The target is a methyltransferase type 11 domain-containing protein from Actinomycetes.

Target sequence: MKMLHVDEDELWRETLVGLSGEVVELGCRDGRTFPTYPAAVTGVHAFEPDPLLRHRARAVAAWTATPVWVRDDPVEALPLDTASIDGAVLHLLLSRCPDPAVVVAELARVVRTSGRLVILEHAGSDDPDALAAVRAGGFSVDTWRTHDPAGLRVVAGAIRAAR

Starting minibinder sequence: MSLEEKVIRKAIKYAKRARESGDDEYQYQWTQLKAWVKQGNYEPAEEFLRKHGFDSPEERELMIEFLSDGSFLRLFALFYEAAR

In silico complex, binder last:
């Protein structure tokens, strides 16, 4: 018997399993992802535009073994050095941005060559702009899966192409 | 009170402040401590602990051990949620 719904925590773990080193998470919301990062992740710089969600995320971060800094800097201008980040997570953010290309450009700047990008977004019927923006920013999408756990559509990870 | 119990109580206290505080400094300090230990950068971790009430070398050494084993912090979180 196959369930149509996937345990949300198991979905996050499955999606994030390839991440290691220093990670940036854009759109961390209330921090549900933080406990699911693999042990190879040494630190997470998490950004969320909504201050109520940031407050909740800080509560989760306090109890998470992975070091997580929840930041209030704008996602369009990350306070991170070029090529300093090993992996990135776009978490339910691009649908909330007026210009996803700006956000993806910042990710492309901070993520090192051959760094991993994971996209956790609602895959709406007309959401090609997010995928197009990711590809235009220099990321290869090598896996594109849709999960449908209770109305959430989760998009497969991408790997940044060598420059 | 055993050494472990003292250290666990102090760890819970700081994690609770980081969770409940509107003061970004506590969240930053707690995260920075975890990062130092995960990186193997024990000198600043030890100094931080000494400044924040981990008075004996044994307390600091045990706390660093706890932070090195992320599963133990996960157990603390479960304990704290159950004890609300």

All structures and binding effects described here are computed predictions, and none comes from an experiment.

The first design makes the swap K38F in helix 2 of the binder, where the lysine hydrogen-bonds to the backbone of target A39 and lies against target T42 and P67. It ranks far lower than the starting sequence, which remains the parent, the best design so far. No reliable binding pose emerges. Phenylalanine cannot donate a hydrogen bond, and its rigid ring probably fits poorly where a flexible, charged chain reaches into a target loop.

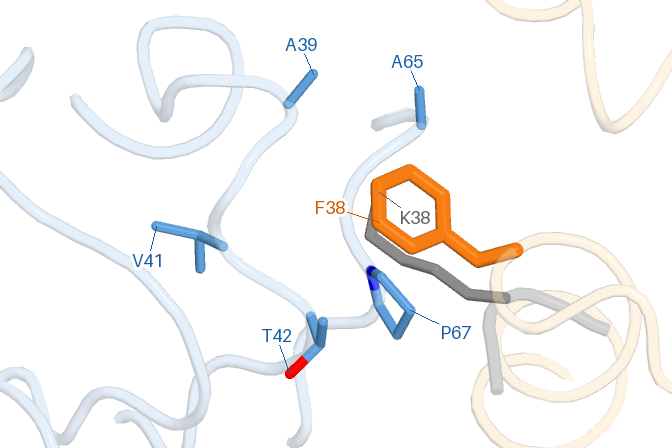
K38F beside target A39, T42 and P67, with the old side chain in gray, the new one in orange and target residues in blue. In every panel, a dashed line is a polar contact in that particular model; only those that persist from model to model count as bonds in the text.

F76Y adds a hydroxyl to a ring in binder helix 5 that rests on target W63. The swap is predicted to be tolerated, with no real gain, and the parent is retained. Y76 still meets W63, although binder A77 and Y80 lose their contacts with it. Either aromatic ring seems able to cover the tryptophan.

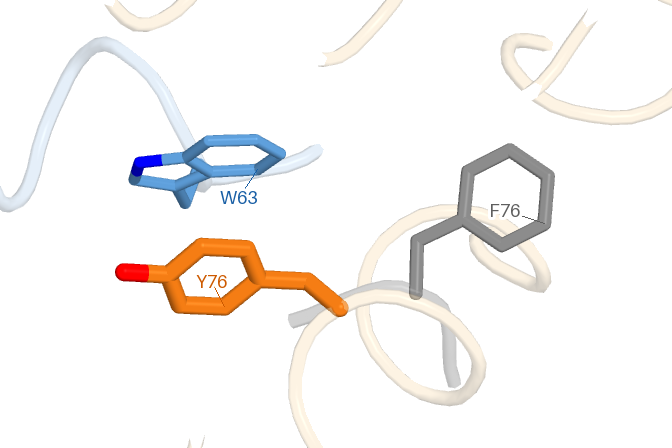
F76Y with target W63.

In A35L, leucine replaces a helix 2 alanine that sits against target P67 and W69. The modelled interaction gets much weaker, and the swap is dropped. The complex has no dependable arrangement to inspect, but crowding is a likely cause: where a methyl group already reaches the proline and tryptophan, a branched chain may hold the helix away from the target.

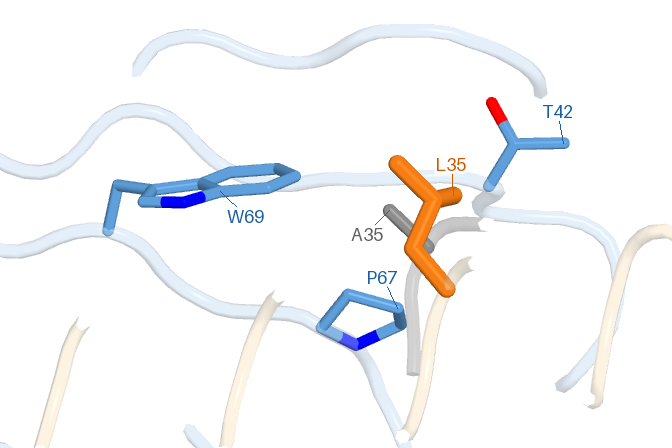
A35L among target T42, P67 and W69.

Q32K places a positive charge in helix 2, at a glutamine that only grazes target W69. This design ranks lower than the parent and is set aside. Its placement on the target is uncertain, and the faint original contact does not explain the loss.

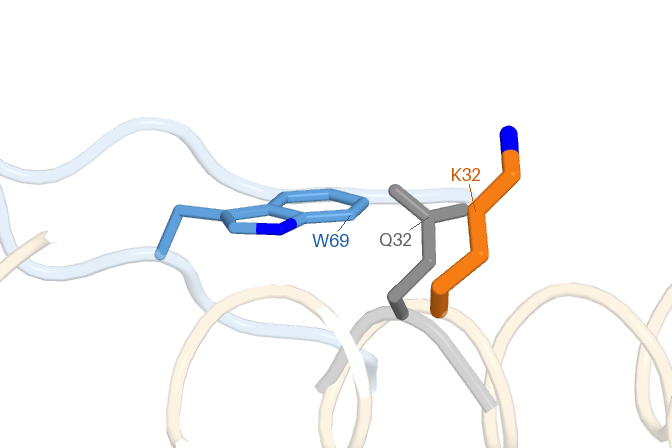
Q32K near target W69.

K38R exchanges one basic residue for another at the position that bonds to the target A39 backbone and touches T42 and P67. The modelled interaction is essentially unchanged, so lysine stays. Arginine keeps the contacts with T42 and P67 but hydrogen-bonds to the backbone of target V41 and A65 instead. Read alongside K38F, this suggests that the site needs a long, positively charged donor, with some freedom in which backbone groups it reaches.

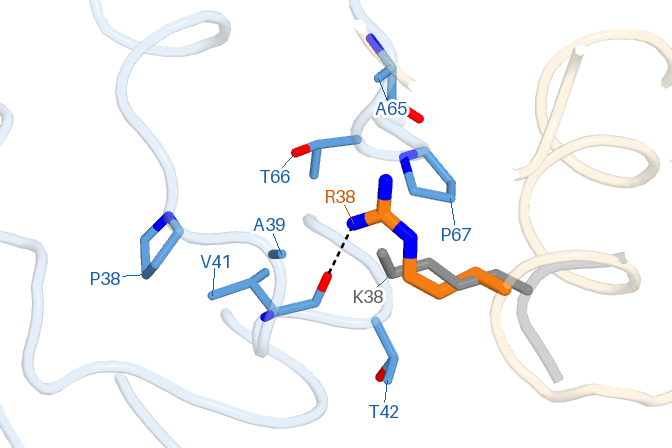
K38R with nearby target residues, including A39, V41, T42, A65 and P67.

The next design, L73A, shortens a helix 5 leucine that contacts target A65. It ranks level with the parent and is not carried forward. A73 only brushes target W63 and A65, and binder Y80 loses its contact with W63. The leucine apparently contributes little that an alanine cannot supply.

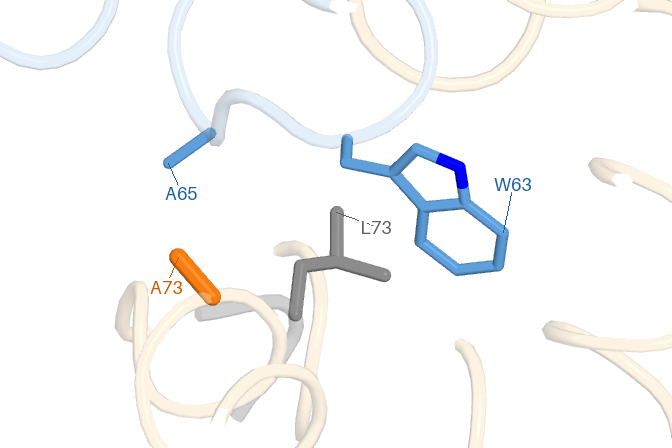
L73A beside target W63 and A65.

A18L enlarges a residue in binder helix 1 that has no consistent contact with the target. The larger side chain is predicted to be tolerated but brings no advantage, and the parent stands. L18 also makes no lasting contact, so its added hydrophobic surface presumably has nothing on the target to bury against.

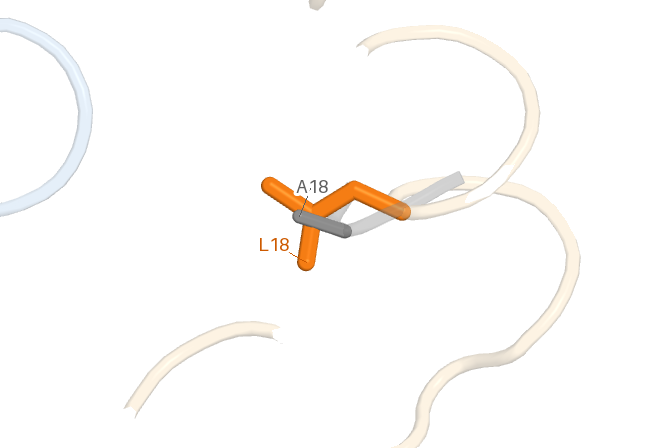
A18L, with the parent superimposed on the new pose and no target residue near enough to draw.

Also in helix 1, K16M removes the charge from a lysine that does not stably touch the target. The ranking hardly moves, and the swap is not kept. Methionine likewise finds no regular partner, which suggests that this charge matters little for recognition.

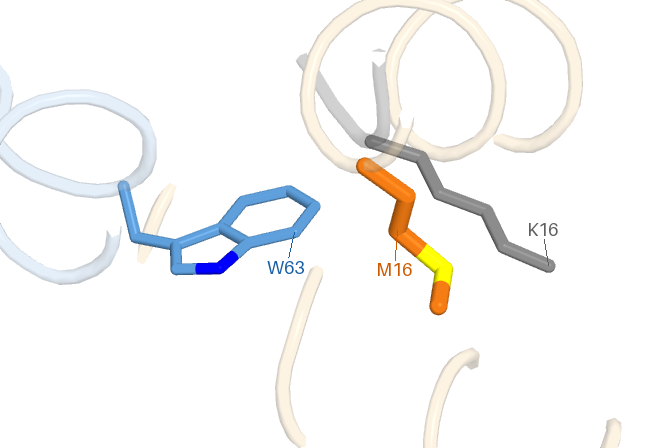
K16M and target W63.

A77Y puts a large aromatic ring in place of a helix 5 alanine that touches target W63. The modelled interaction is about as strong as before, leaving the parent in place. Y77 lies against W63 and extends to target V60. There is evidently room for a large side chain here, but the additional contact does not translate into a better design.

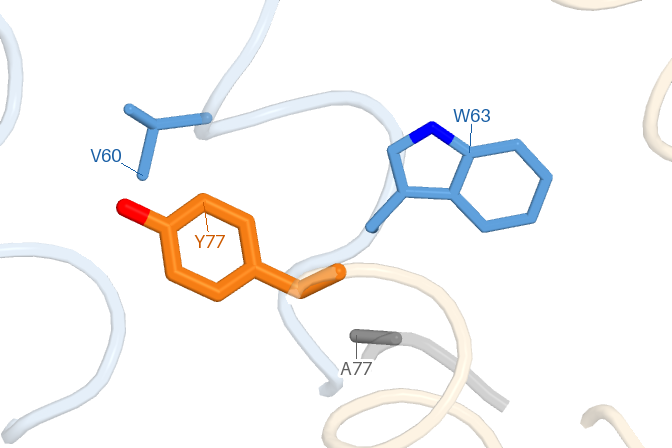
A77Y with target V60 and W63.

With K38M, an uncharged chain of similar length replaces the lysine that bonds to the target A39 backbone and rests on T42 and P67. The swap is predicted to be damaging and is discarded. No trustworthy pose is obtained. Methionine is flexible and could in principle make the same nonpolar contacts, so the missing ammonium group is the likely problem. Both nonpolar replacements at position 38 rank lower while arginine holds level, which points to a need for charge, hydrogen bonding or both.

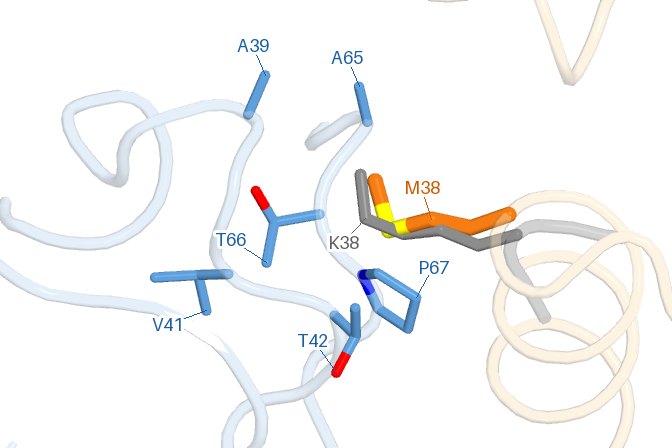
K38M among target A39, T42, P67 and neighboring loop residues.

W30I replaces a helix 2 tryptophan that both covers target A62 and hydrogen-bonds to its backbone. The design ranks far below the parent, and tryptophan is retained. The variant cannot be placed on the target with confidence. Isoleucine lacks the indole NH and the broad ring face, and its β-branching is less suited to a helix. Any of these could contribute, and this swap does not separate them.

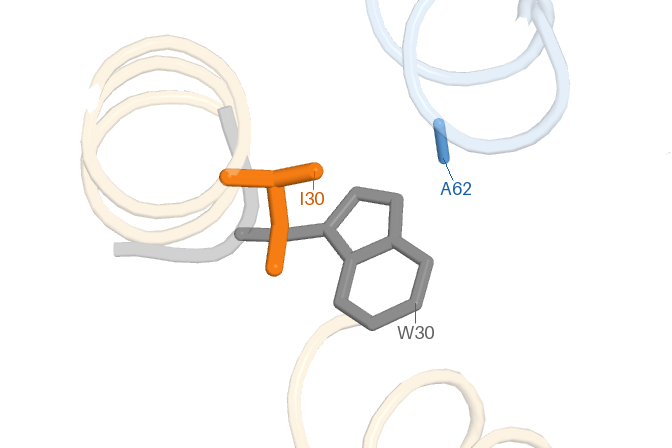
W30I near target A62, with the variant superimposed on the parent's pose.

A35G removes the methyl group that meets target P67 and W69. The modelled interaction gets weaker, so the alanine stays. The bound arrangement is poorly defined, but glycine would be expected to leave a small gap and make helix 2 more flexible. Since leucine also ranks lower, position 35 appears to have a narrow size preference that alanine satisfies.

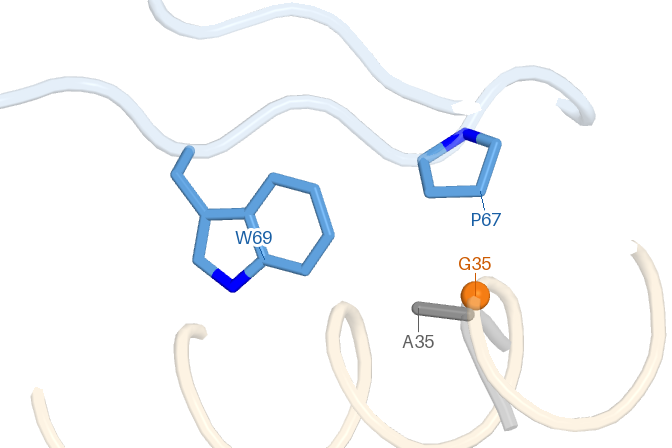
A35G beside target P67 and W69.

I12V trims a helix 1 isoleucine that has no persistent target contact. It is predicted to be tolerated, ranking about the same, and the parent is unchanged. Valine does not engage the target either, consistent with a conservative swap outside the binding surface.

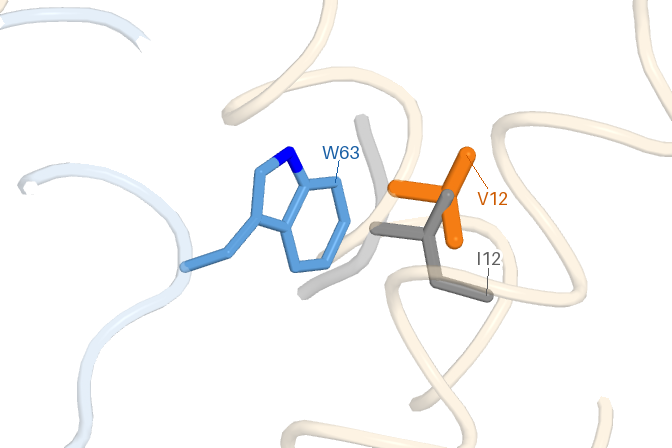
I12V and target W63.

L73Y introduces an aromatic side chain at the helix 5 leucine that touches target A65. This design ranks higher and becomes the parent. Y73 lies across target T64 as well as A65, while binder A15 loses its contact with W63. Because alanine and leucine perform alike here, the gain probably comes from a ring long and flat enough to cover more of the target loop than either can.

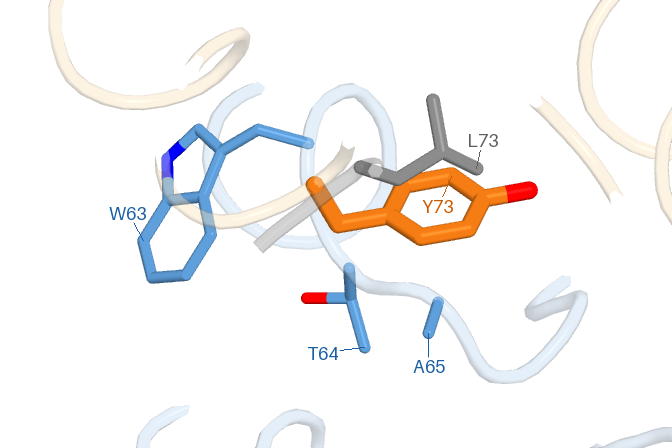
L73Y with target W63, T64 and A65.

Two swaps are then made together on the Y73 parent: Q27H, at a helix 2 glutamine that lies against target R58, and A77K, at the helix 5 alanine touching target W63. The pair is predicted to be advantageous, and both are carried forward. H27 keeps the R58 contact, adds one with target V70 and hydrogen-bonds to the V70 backbone. K77 rests on W63, as the alanine did. The histidine may help by tying the helix to a target strand, and lysine can interact favorably with an indole ring, but neither swap is tested alone and the credit cannot be divided.

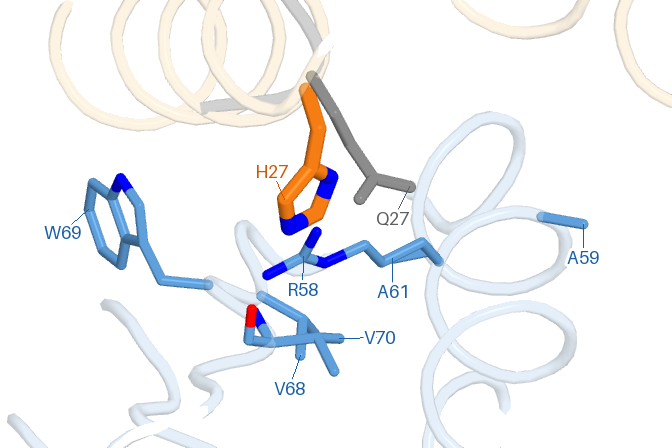
Q27H with surrounding target residues, including R58, W69 and V70.

T31Q lengthens a polar residue in helix 2, where threonine contacts target P67, V68 and W69 and hydrogen-bonds to the V68 backbone. The modelled interaction gets stronger, and this design takes over as the parent. Q31 keeps the bond to V68, adds one to the backbone of target A61, and sits against A61, V68 and W69. Nearby, binder Y28 gains a backbone hydrogen bond with target W69 while losing contact with R71, and binder K34 gains a bond to the target T66 backbone. The longer amide, which can both donate and accept, appears to bridge the target's helix and strand and may settle its neighbors as well.

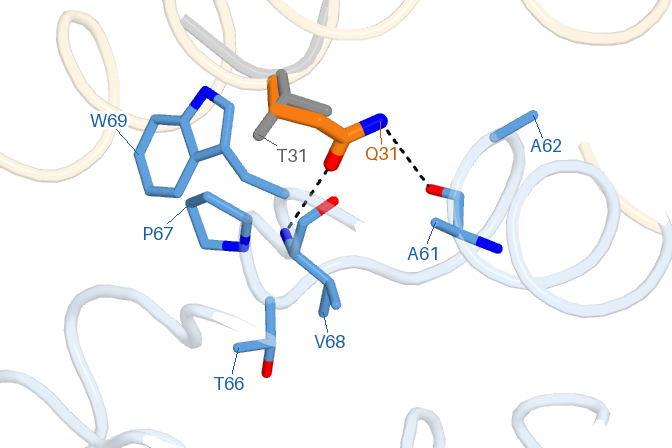
T31Q among target A61, P67, V68 and W69.

R19Y replaces a helix 1 arginine that makes no sustained contact with the target. The swap is predicted to be advantageous and is kept. Y19 lies along target R58, A59 and A62. Elsewhere, binder Y28 regains target R71 and binder K34 picks up A65, while binder Q32 and Y80 lose contact with W69 and A62, respectively. The ring probably suits the flat surface formed by the target alanines and the arginine's hydrocarbon stem, and removing a positive charge near R58 may also help.

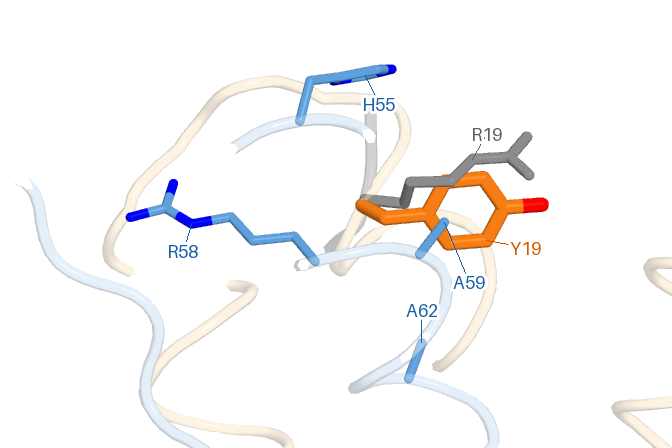
R19Y beside target H55, R58, A59 and A62.

This design is the best overall, carrying R19Y, Q27H, T31Q, L73Y and A77K. It ranks far higher than the starting minibinder, and its interface is predicted with confidence.

Final sequence: MSLEEKVIRKAIKYAKRAYESGDDEYHYQWQQLKAWVKQGNYEPAEEFLRKHGFDSPEERELMIEFLSDGSFYRLFKLFYEAAR

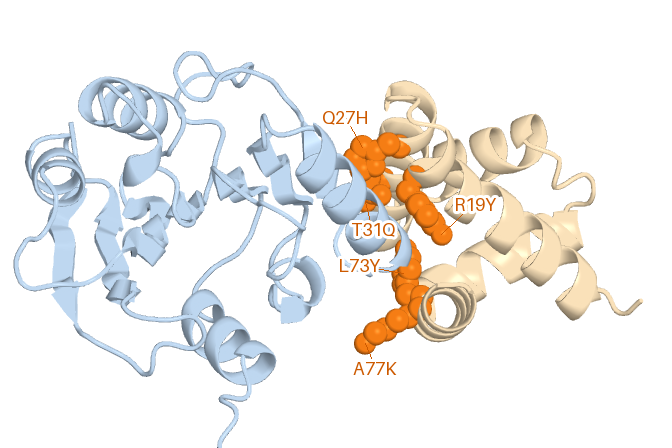
The whole final complex, with the target in pale blue, the binder in pale orange and side chains that differ from the start as orange spheres.

For this target, the predictions favor a binder helix that offers hydrogen bonds to exposed backbone. In helix 2, H27 reaches target V70, W30 reaches A62, Q31 reaches A61 and V68, K34 reaches A61, T64 and T66, and K38 reaches A39. Glutamine is preferred to threonine at binder position 31, position 38 takes lysine or arginine, and position 35 is best left as alanine against target P67 and W69. Binder D24 forms a salt bridge with target R58, and binder Y28 lies on W69 and R71. D24, Y28 and K34 are never varied, and H27 and K77 are supported only as a pair.

Around this core, the predictions favor tyrosine at binder position 19, over target R58, A59 and A62, and at position 73, over target W63, T64 and A65. Binder F76, K77 and Y80 also gather around W63, although tyrosine at 76 or 77 brings no predicted gain, and neither do the swaps tried at 12, 16 and 18. The changes to avoid are a nonpolar residue at 38, a bulky residue or glycine at 35, lysine at 32, and exchanging the tryptophan at 30 for a branched aliphatic chain such as isoleucine.